# Editing a minibinder against a bacterial alpha/beta fold hydrolase

The target is a bacterial alpha/beta fold hydrolase.

Target sequence: MIDFLINEPTQPKGVNLILAHGAGASMDSAFMNTIAESVAADGIRVWRFEFPYMSERRSTGKKRPPNTQKVLLESWREAIRQVGDRLLQMGAADEPIVIGGKSMGGRMASLLADEVKPSGLICLGYPFHALGKPEKPRTEHLAEIATPTLILQGVRDPMGNQERVSEYSLSEMIELFWLQDGDHDLKPRVKSGVTHQDNMALASQRMVAFIKGLS

Starting binder sequence: SREASRREIDRILRQAGRVLERLRRIREEMGGSRLSREERRRLRRELNDGYGEFLYYKLQLQRRRGEASPEQKRAIRELFEASDEIYRELRRR

All structures here, and all gains or losses in binding, are computed rather than measured.

## Step 1: G52N+K58N+D84E

In the starting binder, our first reference, G52 on helix 2 grazes target F177. Binder K58 (helix 2) and D84 (helix 3) have no lasting contacts. If these edits are made, binding is predicted to be far better, and the variant becomes the reference.

N52 packs against target F177 and hydrogen-bonds to target R206 and the L176 backbone, while N58 and E84 only brush the surface. The pose shifts, bringing binder Y51 onto target R206 and A209. An amide can donate and accept hydrogen bonds, so N52 plausibly helps, though this step does not isolate it.

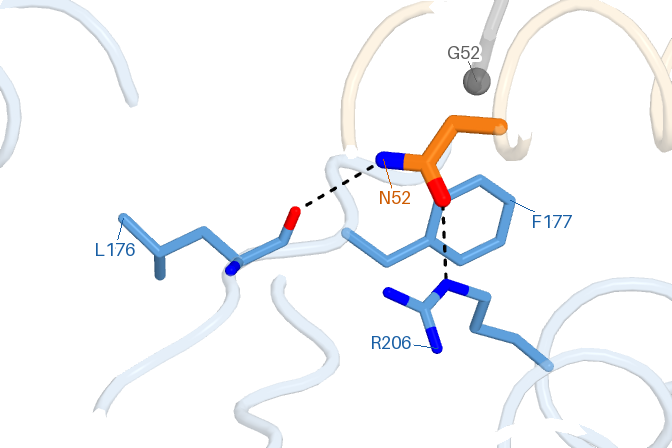
G52N beside target L176, F177 and R206, with the old residue gray, the new one orange and target residues blue. Only one of the repeated predictions is pictured each time, with dashes for its possible hydrogen bonds; the text goes by what most predictions agree on, which may be fewer bonds.

## Step 2: N52A+I76V+Y87N

Binder N52 links target L176, F177 and R206. On helix 3, I76 has no stable contact, while Y87 hydrogen-bonds to target E175 and R206 and rests against A209 and F210. So, the variant versus the reference: its predicted binding is far weaker, and it is dropped.

A52 keeps only target F177, N87 loses touch, and the pose shifts. Lost hydrogen bonds at either position could contribute.

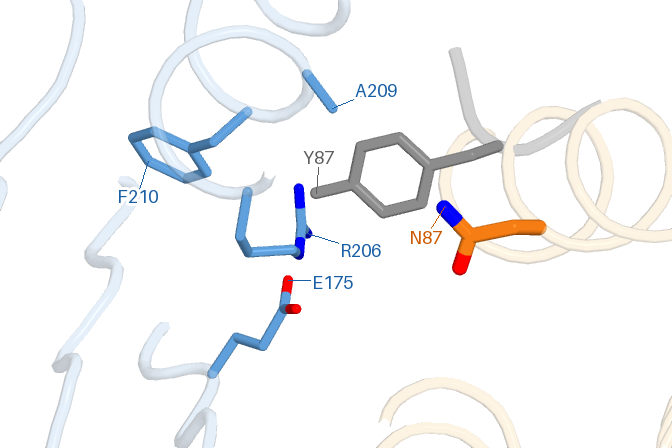
Y87N with target E175, R206, A209 and F210.

## Step 3: N52G+F80M

Binder N52 bonds to target L176 and R206, whereas F80 on helix 3 has no regular partner. Where these edits are made, modelled affinity falls sharply, and the reference stays.

G52 only skims target F177, M80 makes no lasting contact, and binder Y51 leaves target R206 and A209. Together with the earlier steps, this suggests that asparagine holds the pose, although M80 may also matter.

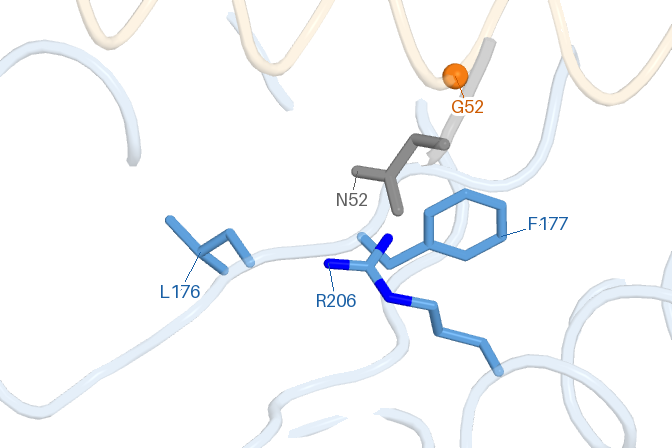
N52G with target L176, F177 and R206.

## Step 4: L59F

L59, on binder helix 2, lies against D198 and L202 of a target helix. If the binder is given L59F, it is expected to bind about as well, so leucine stays.

F59 meets the same residues. The site apparently has room for a larger hydrophobic group without rewarding it.

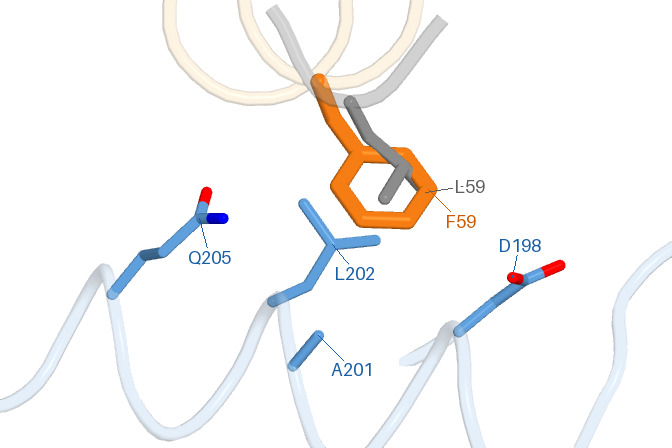
L59F with target D198, A201, L202 and Q205.

## Step 5: Y87D

Binder Y87 spans target E175, R206, A209 and F210. Computed against the reference, Y87D is strongly negative for binding and is discarded.

D87 finds no steady partner, the pose shifts, and binder N52 loses its bond to the target backbone. This single edit shows that position 87 matters in the model. Aspartate is probably too short to replace the ring and hydroxyl, and target E175 may repel it.

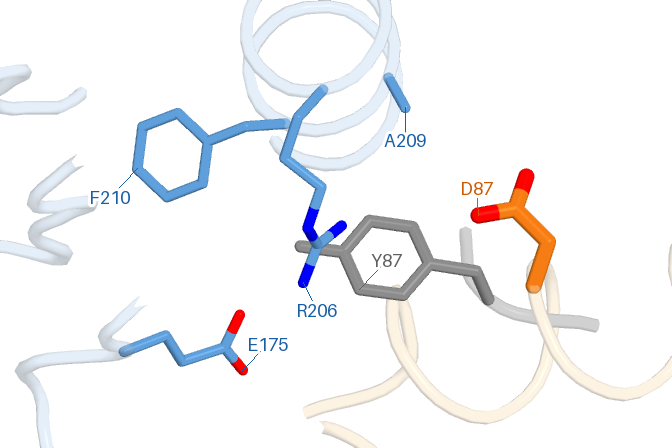
Y87D with target E175, R206, A209 and F210.

## Step 6: R41P+E84L

Binder R41, on helix 2, forms a salt bridge with target E172, and binder E84 grazes target A209 and K212. If both edits are made, predicted binding is comparable, and neither is kept.

P41 rests against target E172 and L84 against target A209. Binder R37 also loses its bridge to E172. These bridges to a loop seem dispensable, unless the new packing offsets their loss.

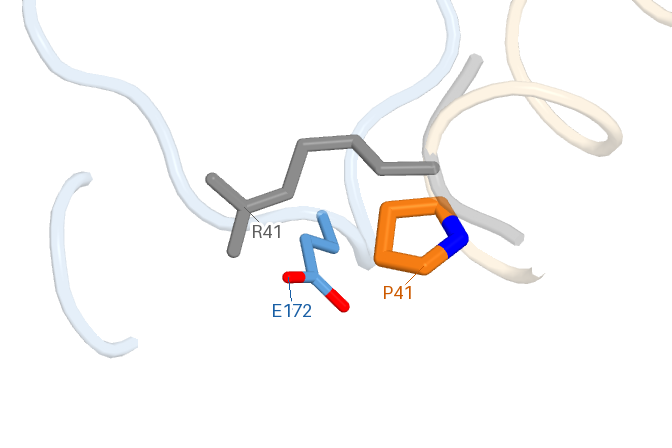
R41P with target E172.

## Step 7: Y51I+R88K+R91Q

On binder helix 2, Y51 covers target R206 and A209. On helix 3, R88 meets target K212 and G213, while R91 touches G213 and pairs with target E175. So, the variant versus the reference: it is predicted to bind far more weakly and is set aside.

I51 retains only target R206, K88 just reaches target G213, and Q91 keeps G213 but loses the salt bridge. The unedited binder Y87 also loses its hydrogen bonds. Disruption around that tyrosine may explain the drop, but no one edit can be blamed.

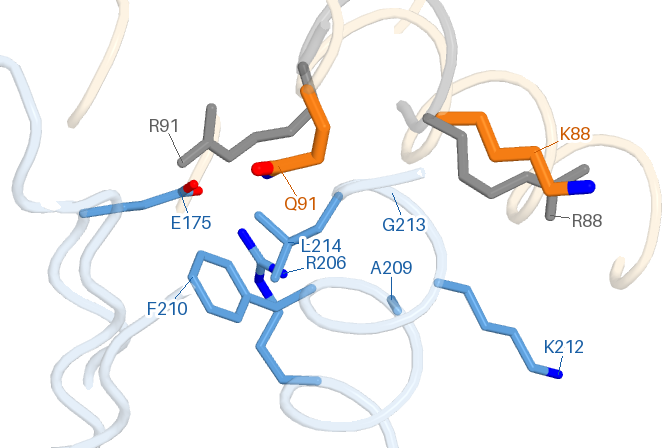
R91Q and R88K with target residues including E175, K212 and G213.

## Step 8: Y56W+L59K+R92H

Binder Y56, on helix 2, lightly touches target Q180 and L202, and binder L59 meets target D198 and L202. R92, ending helix 3, bonds to the backbone of target S215. Where these edits are made, predicted affinity drops steeply, and the reference stands.

The variant cannot be placed reliably, so there are no contacts to explain the result. A charge beside hydrophobic target L202 is one possible problem, and tryptophan's bulk is another.

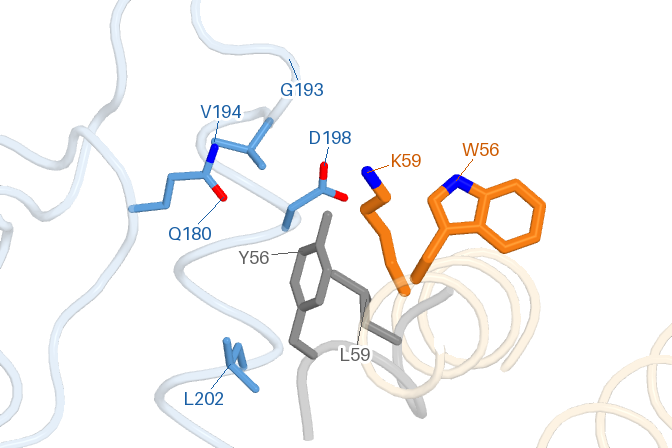
L59K and Y56W with target Q180, G193, V194, D198 and L202.

## Step 9: L59R

Binder L59 sits between acidic D198 and nonpolar L202 on the target. If the binder is given L59R, it is expected to bind worse, so the edit is rejected.

In a different pose, R59 lies against target V194 and D198, leaving L202 and forming no salt bridge. Since phenylalanine is tolerated, hydrophobic contact seems more useful here than a complementary charge.

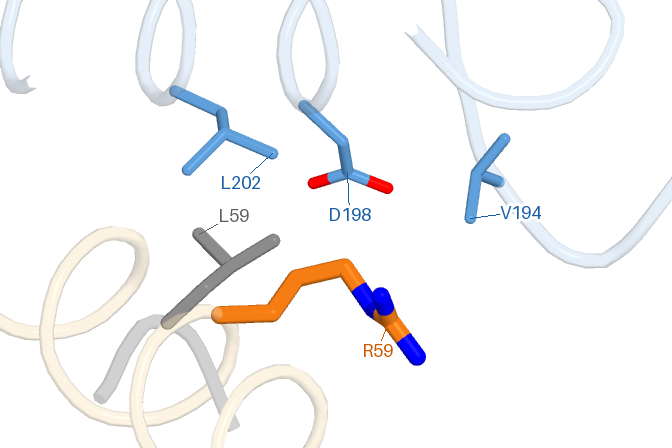
L59R with target V194, D198 and L202.

## Step 10: Y57V+P70D

Neither binder Y57 (helix 2) nor P70 (helix 3) consistently touches the target. Computed against the reference, the pair is positive for binding and is carried forward.

V57 and D70 make no lasting contacts either, so the interface does not explain the gain. An effect on the binder's own fold is possible.

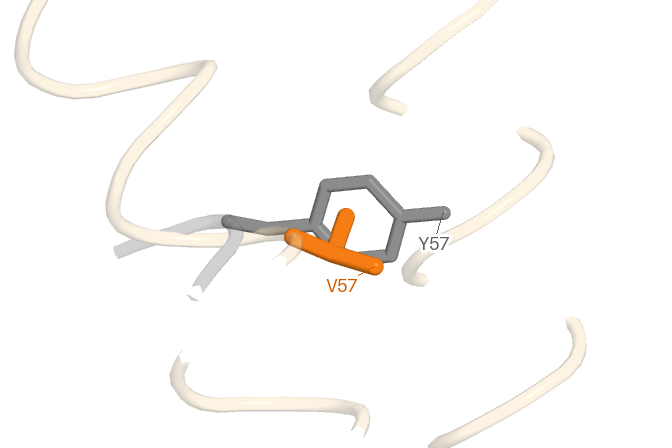
Y57V, with no target residue near enough to draw.

## Step 11: Y56L+Y87F

In the new reference, Y56 rests on target F177, Q180 and L202 and bonds to the W178 and Q180 backbone. Binder Y87 still bonds to target E175 and R206. If these edits are made, binding is predicted to be far poorer, and both tyrosines stay.

No trustworthy pose emerges. Both edits remove a hydroxyl, so lost hydrogen bonds are a reasonable guess, but their effects cannot be separated.

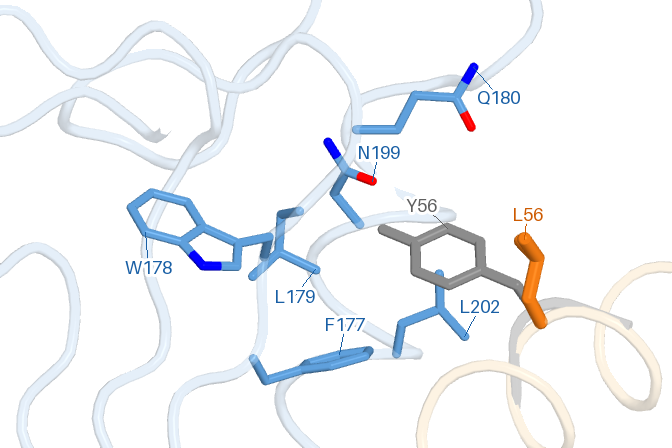
Y56L laid onto the earlier design's pose, with target F177, W178, L179, Q180, N199 and L202.

## Step 12: R88V

Binder R88 leans on K212 and G213 at the end of a target helix. So, R88V versus the reference: the variant is predicted to bind tighter and becomes the reference.

V88 keeps both contacts, and binder E84 gains a salt bridge to target K212. Valine probably preserves the packing while removing a positive charge beside that lysine.

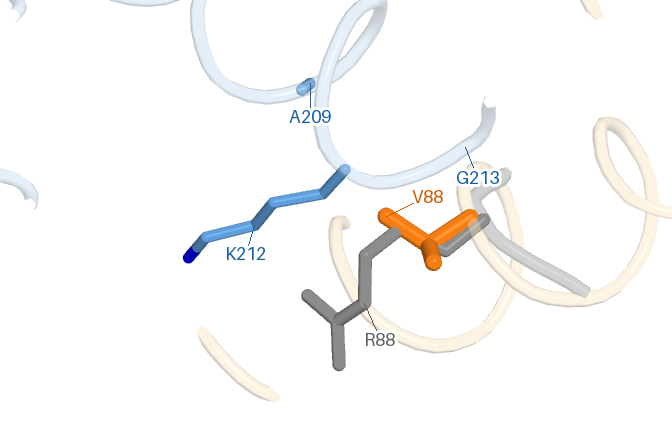
R88V with target A209, K212 and G213.

## Step 13: Y56Q

Binder Y56 engages target F177, W178, Q180 and L202. Where Y56Q is made, modelled affinity is roughly preserved, and the reference is unchanged.

Q56 only brushes those residues, so the tyrosine's contacts appear to be worth less than they look. This casts suspicion on Y87F in step 11, although leucine at 56 need not behave like polar glutamine.

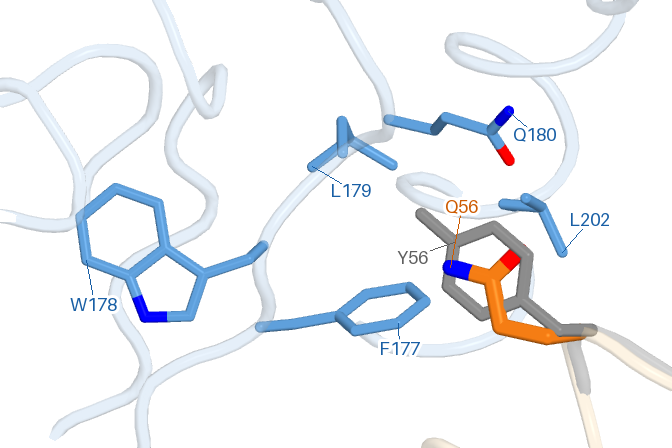
Y56Q with target F177, W178, L179, Q180 and L202.

## Step 14: Y87E+R91L

Binder Y87 bonds to target E175 and R206, and binder R91 forms a salt bridge with the same E175. If the binder is given both edits, it is expected to bind far worse, so neither is adopted.

E87 scarcely reaches target A209, L91 settles against it, and both links to E175 vanish, as does the bridge from binder E84 to target K212. This fits a need for tyrosine at 87, though R91L may add to the loss.

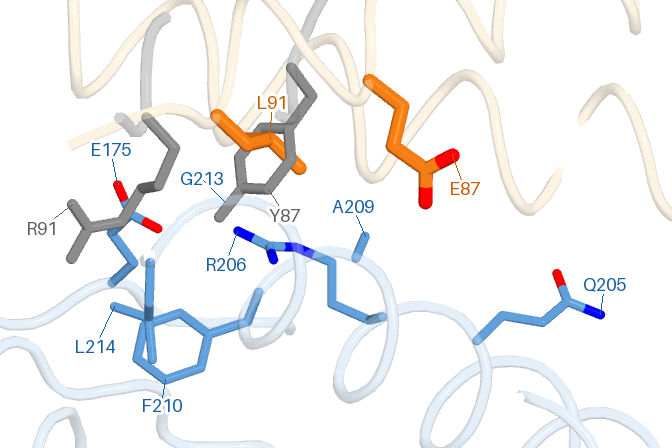
R91L and Y87E with target residues including E175, R206, A209 and F210.

## Step 15: R41E+E84M

Binder R41 and E84 form salt bridges with target E172 and K212, respectively. Computed against the reference, the outcome is about flat for binding, and the edits are not kept.

E41 sits beside the like charge of target E172, and M84 grazes target A209 and K212. As step 6 suggests for R41, these bridges probably add little, perhaps because water screens them.

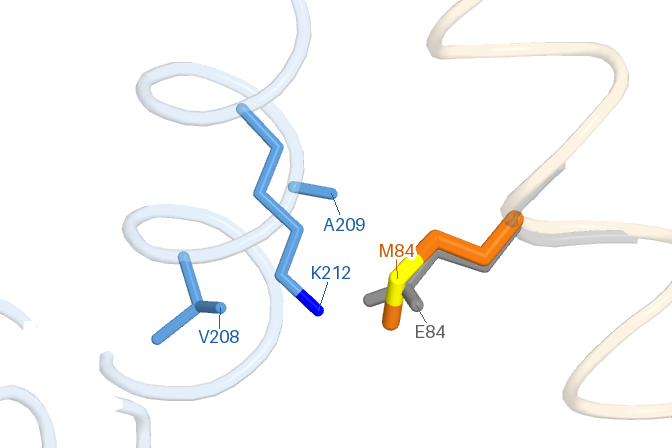
E84M with target V208, A209 and K212.

## The final design and what the target wants

The best design is the reference from step 12. It carries G52N+Y57V+K58N+P70D+D84E+R88V and is predicted to bind far better than the start.

Final binder sequence: SREASRREIDRILRQAGRVLERLRRIREEMGGSRLSREERRRLRRELNDGYNEFLYVNLQLQRRRGEASDEQKRAIRELFEASEEIYVELRRR

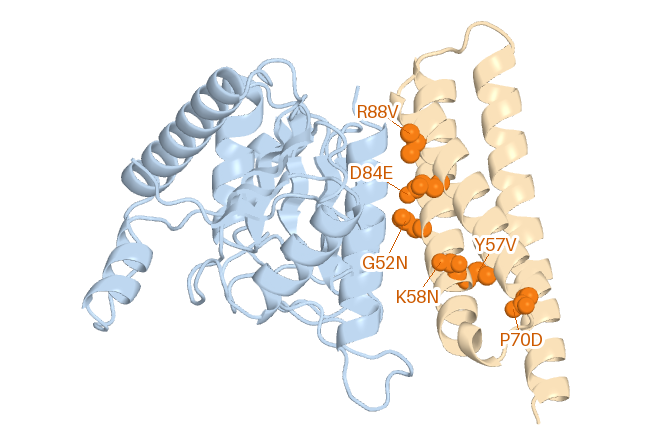
The final complex, with the target pale blue, the binder pale orange and side chains that differ from the start as orange spheres.

The predictions favor a binder that grips both the target strand around E175 to F177 and the target helix bearing R206, A209 and F210. Tyrosine at binder position 87 has the clearest support, offering a ring for packing and a hydroxyl for hydrogen bonds. Asparagine at 52 appears to be the other anchor, linking the strand's backbone to target R206. Binder Y51 and R91 may support this core, though they change only alongside other edits.

Around the core, the predictions favor a hydrophobic residue at binder position 59 and valine over arginine at 88. Position 56 accepts tyrosine or glutamine, and 41 and 84 tolerate quite different side chains. The predictions argue against short polar or acidic residues at 87, a positive charge at 59 and, less certainly, glycine or alanine at 52.